The target is a DUF4440 domain-containing protein from Pseudomonas cremoricolorata, or possibly one domain of it: MDTDIKRQLLNLERELLQPQTRRDPRKLDQLLADTFIEFTASGSTCNKPQAINALHSETPNERILENFHLQVLTPDVAVATYRCVQRDEHGAMVTSLRSSVWRLGVVGWQMVFHQGTRVDR

The site spans strands and loops beside a helix, and is approached by this starting nanobody: QVQLQESGGGLVQAGGSLRLSCKASGIISSLHRMTWYRQAPGKERELVALINDTDDTLTVDSVKGRFTISRDNVQNTVYLEMNNLKPEDTAVYYCNALDLDTLREYWGQGTQVTVSS

The two are predicted to dock like this:
Amino acid sequence: MDTDIKRQLLNLERELLQPQTRRDPRKLDQLLADTFIEFTASGSTCNKPQAINALHSETPNERILENFHLQVLTPDVAVATYRCVQRDEHGAMVTSLRSSVWRLGVVGWQMVFHQGTRVDR
Amino acid sequence: QVQLQESGGGLVQAGGSLRLSCKASGIISSLHRMTWYRQAPGKERELVALINDTDDTLTVDSVKGRFTISRDNVQNTVYLEMNNLKPEDTAVYYCNALDLDTLREYWGQGTQVTVSS
């Protein structure tokens, strides 16, 4: 059901925000499609190997997800949108808007596309 | 439209505990991010903790492990449980709500917390 898919993809998005997942190439390999492309909030493009490498070396930071919405386009394709909130070095709140395209395959749901956009609030 | 009222502040000895409450009128809590800020004399207002529409939380490092934010959607109330209080926690604590769909922001008037040594 769409509600069950929303819960599943919300949980996968939350998992991808966890530092332990972001530093784990095996989990990322499972969750990202081989054709994965990301447009980062800083304005660059990353493919799957580049994203895994960048995440492995990033400084851990706590991220939470809010205002999650899901559009199920087909039984196998969904678009998720949400806000991501984290703290900067000074403890101030930093927010970005996120969009993801998920595709259901034989191994489960995988993210095929992600985009981040910086916002002021 | 949304009104916030904090309560639970007061004077407490170092090492003690307080629970702040923020009661909201007209809030649908699943659509709002709720945040506690504090402002000590002579300092800028700073983030303490927030709880979002899915009950995920962020807490600043200086109070992590000592303060816990939580929400009761039946009572339309957000709490800040403060344990092991220190004099440096002395401040006016403000409740803030952000409507995540409209980005409208609402503030309470604040409650004083004073921690004596």

Target residues Glu62 to His69 run through the site, with Leu10 and Arg14 on the helix and Arg83, Arg87, Met93 and Arg121 nearby. Numbering is sequential along each chain and follows no antibody scheme. All structures and binding outcomes here are computed, not measured.

Each nanobody mutant is compared with the baseline, the best design so far, and its replacements are kept only if it becomes the new baseline.

## Mutant 1

What does Asp56→Lys/Thr57→Val do in the binder's CDR2 loop?

It is predicted to impair binding severely. Asp56 forms a salt bridge with target Arg14 and rests against target Ile64, while Thr57 makes little contact. The mutant has no reliable pose, but lysine probably turns attraction to that arginine into repulsion.

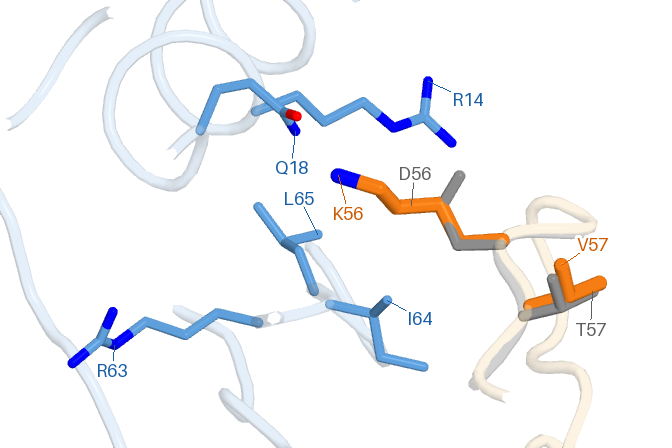
Asp56→Lys/Thr57→Val is overlaid on the baseline pose near target Arg14 and Ile64, with old side chains gray, new ones orange and target residues blue. Dashes in these pictures mark polar contacts in a single prediction; only those that persist from model to model count as bonds in the text.

## Mutant 2

How does Asp56→Glu/Leu58→Phe compare with the baseline?

Predicted binding is essentially unchanged, so the baseline stays. Glu56 preserves the salt bridge to target Arg14. Phe58 still meets target Arg87 but trades target Glu62, Ile64 and Gln86 for Val85 and Met93. Binder Thr59 gains a backbone hydrogen bond to target Arg87, while binder Leu50 loses target Met93. The gains and losses may cancel.

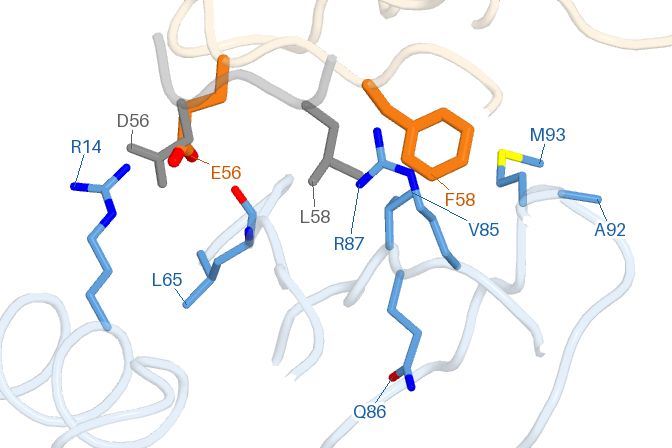
Asp56→Glu/Leu58→Phe appears with target Arg14, Val85, Arg87 and Met93.

## Mutant 3

What follows from Arg33→Lys/Leu103→Asn, in CDR1 and CDR3?

A much weaker binder is expected. Arg33 forms a salt bridge with target Glu66, despite lying near positive target Arg83, whereas Leu103 only grazes the target. Lysine keeps the charge but may lack the reach and hydrogen-bonding geometry of arginine. No dependable pose is available to confirm this.

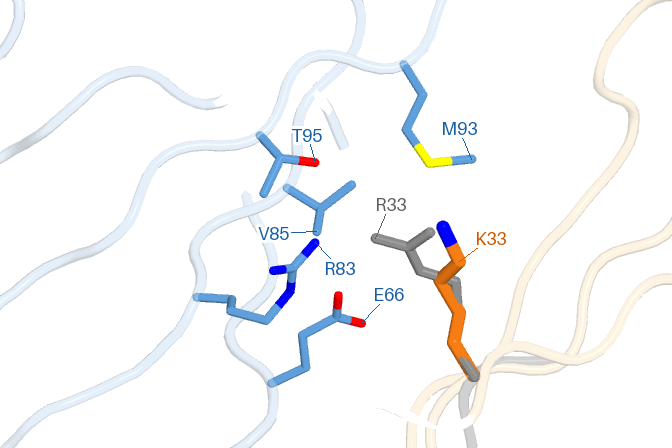
Arg33→Lys is laid onto the baseline pose near target Glu66 and Arg83.

## Mutant 4

How does CDR3 respond to Leu100→Asn/Leu103→Asp?

The pair is predicted to diminish binding sharply. Leu100 lies against target Glu66 and Asn67, and its backbone hydrogen-bonds to the latter. The mutant cannot be placed with confidence. Both new side chains are costlier to remove from water, which may undermine the loop's packing.

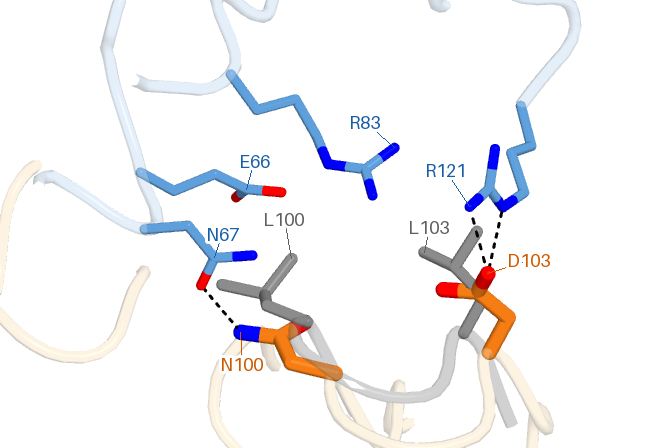
Leu100→Asn/Leu103→Asp is shown with target Glu66, Asn67, Arg83 and Arg121.

## Mutant 5

What is the effect of Arg33→Lys/Asn52→Pro/Thr57→Ser?

This mutant is expected to be a far weaker binder, and its pose is unresolved. In CDR2, Asn52 hydrogen-bonds to the backbone of target Leu65. Proline cannot donate such a bond and constrains the loop, although the altered salt-bridge partner for target Glu66 could equally be responsible.

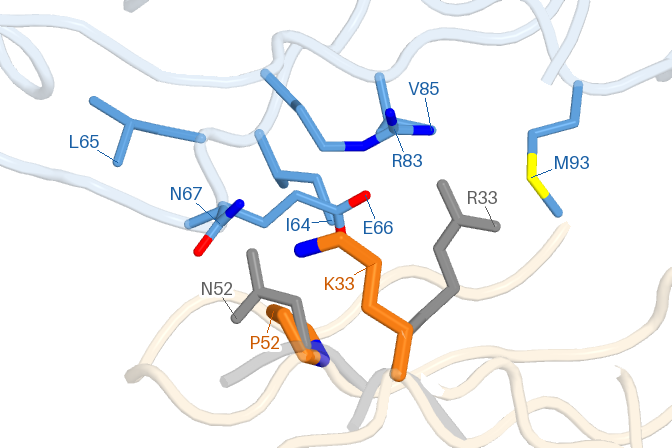
Arg33→Lys/Asn52→Pro is superimposed on the baseline pose beside target Ile64, Leu65 and Glu66.

## Mutant 6

Where does Arg33→Lys/Leu100→Ser/Asp101→Leu leave the design?

It is predicted to impair binding heavily, with no convincing pose. Binder Arg33 and Leu100 both engage target Glu66, so lysine and the small serine may loosen two holds on one residue. Asp101 only brushes target Asn67 and His69, and its share is unknown.

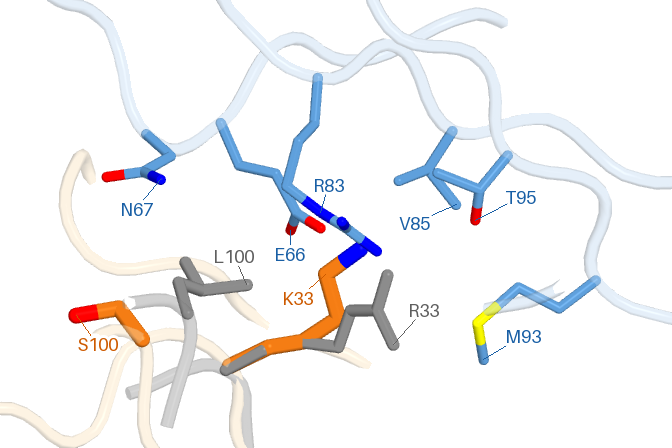
Arg33→Lys/Leu100→Ser is set on the baseline pose near target Glu66, Asn67 and Arg83.

## Mutant 7

How does Asn52→Thr/Arg104→Glu fare?

It is predicted to improve binding and becomes the baseline. Like asparagine, Thr52 contacts target Ile64 and Glu66 and hydrogen-bonds to the target's Leu65 backbone. Its branched side chain may steady that arrangement. CDR3 position 104 has no lasting contact either way, though an acid could suit this arginine-rich site from a distance. Binder Lys64 also no longer sits near the like charge of target Arg87. Neither replacement can be credited alone.

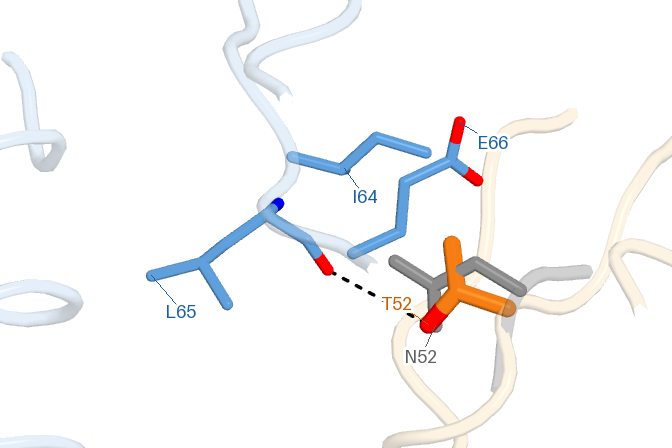
Asn52→Thr is shown beside target Ile64, Leu65 and Glu66.

## Mutant 8

What happens with Thr54→Val/Thr57→Ile in CDR2?

A stronger binder is expected, and both replacements join the baseline. Position 54 keeps its backbone hydrogen bond to target Arg14 and exchanges a bond to the target's Leu65 backbone for packing against target Leu10 and Leu65. Valine resembles threonine in shape but is nonpolar, which plausibly suits those leucines. Binder Thr52 and Asp56 also gain packing against target Leu65. Ile57 stays peripheral, though it may contribute.

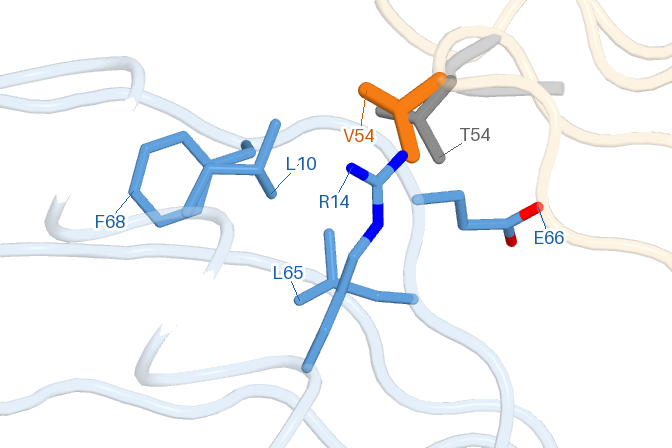
Thr54→Val appears among target Leu10, Arg14 and Leu65.

## Mutant 9

What does Asp53→Leu/Leu58→Tyr bring to the same loop?

It is predicted to diminish binding greatly, and no trustworthy pose emerges. Asp53 hydrogen-bonds to the backbone of target Asn67, which a leucine side chain cannot do. Leu58 rests on target Ile64 and Arg87. Phenylalanine there is tolerated in mutant 2, so suspicion leans toward position 53, although tyrosine's hydroxyl could also interfere.

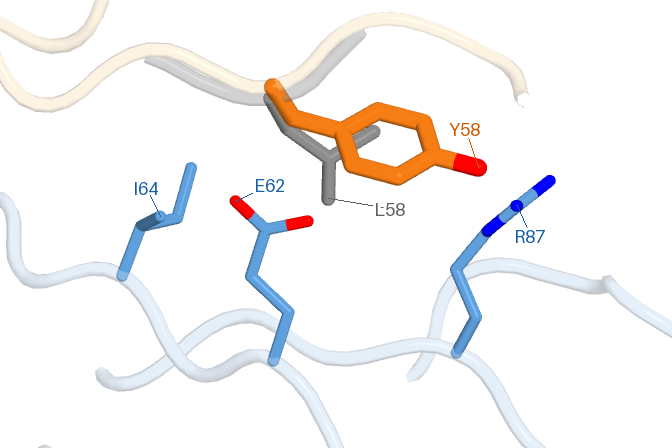
Leu58→Tyr is overlaid on the baseline pose near target Glu62, Ile64 and Arg87.

## Mutant 10

How does Arg33→Lys/Leu103→Asn behave on the present baseline?

As in mutant 3, a far weaker binder is expected, with uncertain placement. Leu103 now hydrogen-bonds to target Arg121 through its backbone, which asparagine could in principle also do. Disruption of the bridge from binder Arg33 to target Glu66 remains the likelier cause.

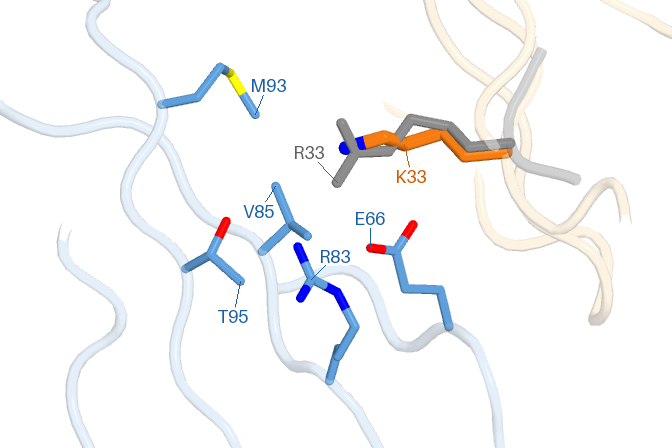
Arg33→Lys is drawn with target Glu66, Arg83 and Val85.

## Mutant 11

What results from Asp56→Leu/Leu103→Ala?

These replacements are predicted to impair binding drastically, leaving no credible pose. Asp56 now hydrogen-bonds to the target's Leu65 backbone as well as pairing with target Arg14. Leucine's side chain is similar in shape but can do neither. Alanine removes bulk near target Arg121, which may add to the cost.

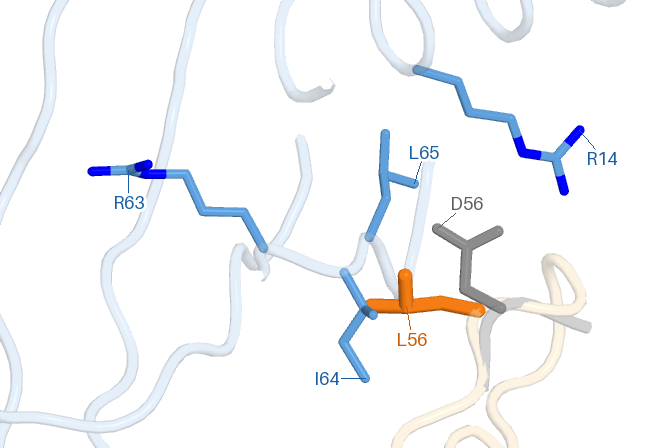
Asp56→Leu is placed on the baseline pose beside target Arg14, Ile64 and Leu65.

## Mutant 12

Which way does Thr52→His/Asp56→Val move the prediction?

The mutant is expected to be a much weaker binder. Thr52 sits against target Ile64, Leu65 and Glu66, where a histidine ring may not fit, and Val56 cannot form a salt bridge with target Arg14. Without a settled pose, either explanation remains possible.

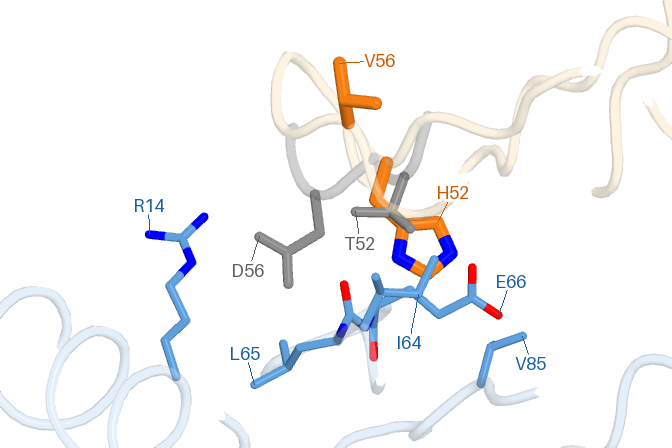
Thr52→His/Asp56→Val is laid over the baseline pose near target Arg14, Leu65 and Glu66.

## Mutant 13

How do the larger side chains of Val54→Met/Leu103→Phe fare?

They are predicted to diminish binding. Met54 keeps valine's contacts and also reaches target Glu66 and Phe68. Phe103 lies against target Arg83 and Arg121, but the backbone hydrogen bond to the latter disappears. Binder Asp53 also comes close to the like charge of target Glu66. These polar penalties may outweigh the added packing.

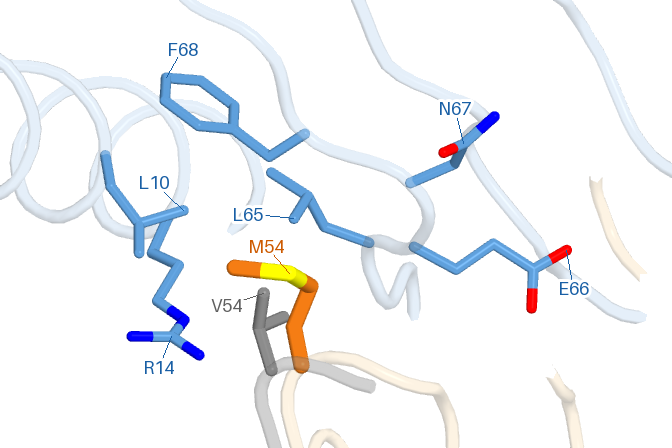
Val54→Met is shown with target Leu10, Leu65, Glu66 and Phe68.

## Mutant 14

What comes of Ser29→Val/Leu31→Glu/Asp101→Asn?

The combination is predicted to boost binding and becomes the baseline. In CDR1, position 29 has no persistent contact before or after, and position 31 loses a faint one with target Asn67. In CDR3, Asn101 begins to graze target Asn67 and His69, while binder Leu50 loses its packing against target Met93. These contacts do not explain the gain.

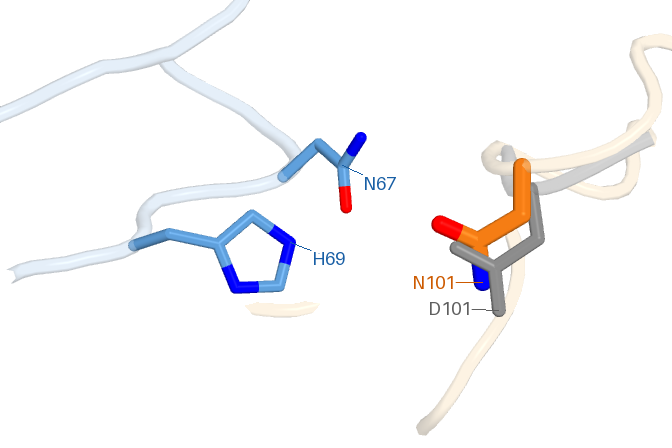
Asp101→Asn appears beside target Asn67 and His69.

## Mutant 15

How does Asp56→Glu/Leu98→Tyr/Leu103→Phe compare?

A far weaker binder is expected. Glu56 keeps the salt bridge to target Arg14 but loses the hydrogen bond to the target's Leu65 backbone. Phe103 gives up both packing and a backbone bond with target Arg121, and Tyr98 remains as marginal as leucine. Binder Leu50 regains target Met93, apparently without compensating. Glutamate may cost more here than in mutant 2, where Asp56 has no such backbone bond to lose.

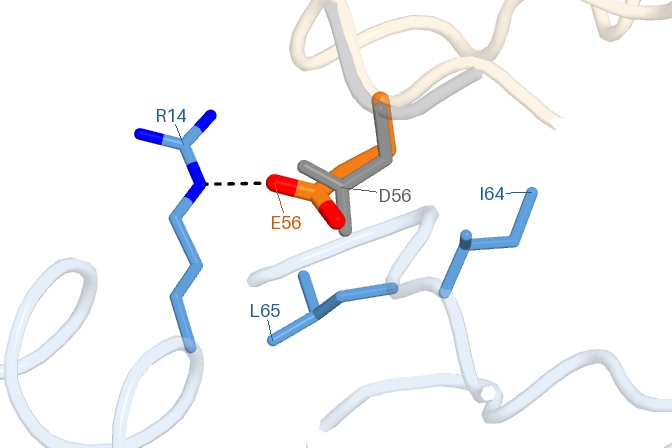
Asp56→Glu is drawn with target Arg14, Ile64 and Leu65.

## Mutant 16

What does Leu100→Lys/Glu104→Tyr do in CDR3?

It is predicted to impair binding. Lys100 retains its contacts with target Asn67 and adds a backbone hydrogen bond to target Arg83, and binder Leu50 again reaches target Met93. However, the packing against target Glu66 is lost, suggesting that leucine's shape matters. Tyr104 makes no steady contact but removes a possibly useful negative charge.

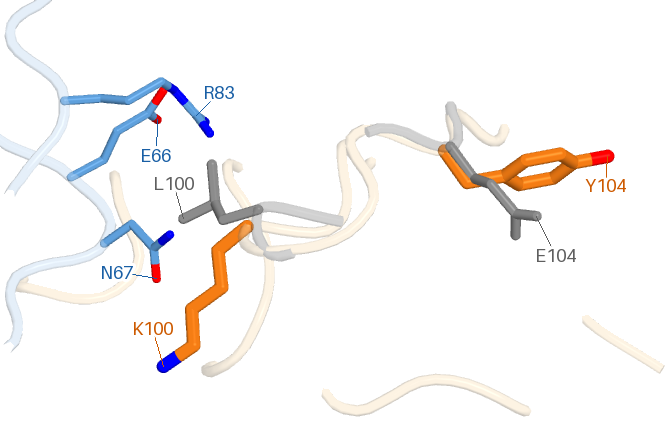
Leu100→Lys/Glu104→Tyr is shown with target Glu66, Asn67 and Arg83.

## Mutant 17

What is the outcome of Leu100→Glu/Leu103→Phe?

The pair is predicted to diminish binding severely. Glu100 still lies against target Glu66 and Asn67, but it now puts one acid beside another and loses its backbone bond to target Asn67. Phe103 contacts target Arg83 and Arg121 without leucine's backbone bond. Repulsion and lost hydrogen bonds probably act together.

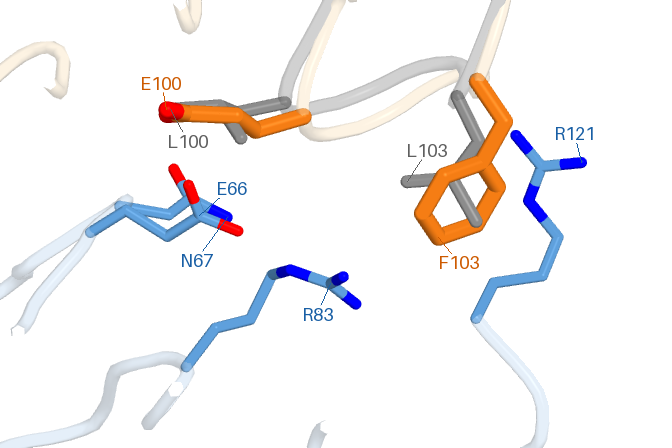
Leu100→Glu/Leu103→Phe appears with target Glu66, Asn67, Arg83 and Arg121.

## Mutant 18

How does the design respond to Arg33→Gln/Thr52→Gly/Ile57→Asn?

It is expected to be a much weaker binder, with no well-defined pose. Glutamine lacks the charge to pair with target Glu66, and glycine removes the side chain lying against target Leu65 and Glu66. Either seems more consequential than replacing Ile57, which only skims the target.

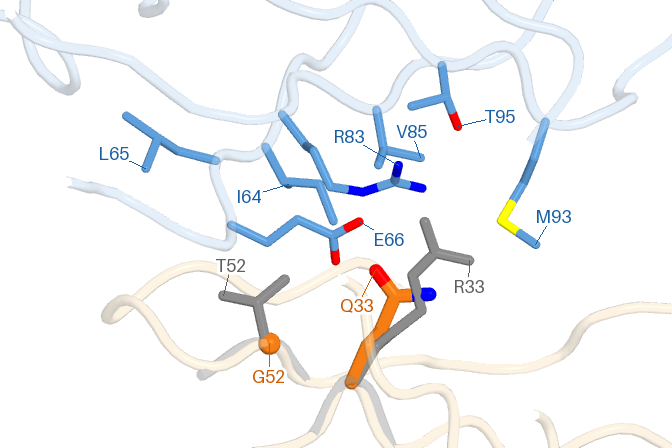
Arg33→Gln/Thr52→Gly is superimposed on the baseline pose near target Leu65, Glu66 and Arg83.

## What the predictions favor

The best design is mutant 14, which is expected to be a far stronger binder than the start and has a confidently modelled interface. It carries Ser29→Val/Leu31→Glu/Asn52→Thr/Thr54→Val/Thr57→Ile/Asp101→Asn/Arg104→Glu.

Its sequence is: QVQLQESGGGLVQAGGSLRLSCKASGIIVSEHRMTWYRQAPGKERELVALITDVDDILTVDSVKGRFTISRDNVQNTVYLEMNNLKPEDTAVYYCNALDLNTLEEYWGQGTQVTVSS

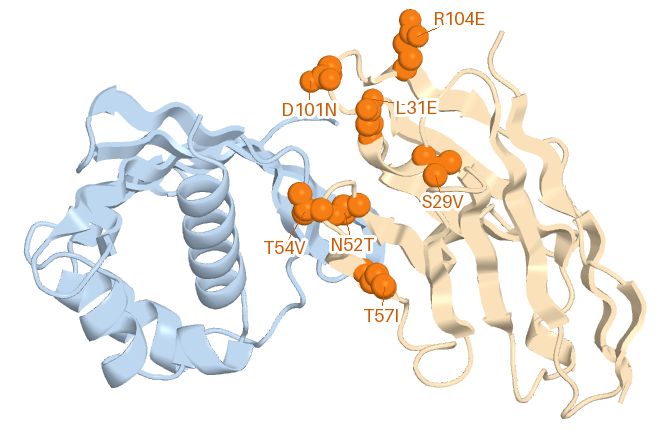
The final complex shows the target in pale blue and the binder in pale orange, with side chains that differ from the start as orange spheres.

The predictions favor a CDR2 that follows the target's backbone using short polar side chains. Binder Thr52 and Asp56 hydrogen-bond to target Leu65, Asp53 does so to target Asn67, and Asp56 also pairs with target Arg14. A compact nonpolar valine at 54 appears to suit target Leu10 and Leu65, while position 58 supplies hydrophobic packing near target Ile64 and Arg87.

Elsewhere on the binder, they favor arginine at 33 opposite target Glu66, leucine at 100 against target Glu66 and Asn67, and leucine at 103 beside target Arg121. Framework Lys64 adds a salt bridge to target Glu62.

Because the replacements come in groups, each preference is an inference. The predictions argue against replacing binder Arg33, even with lysine, removing the acids at 53 or 56, or putting proline, glycine or histidine at 52. They also disfavor polar or charged side chains at 100, and extra bulk at 103 that comes at the price of a backbone hydrogen bond.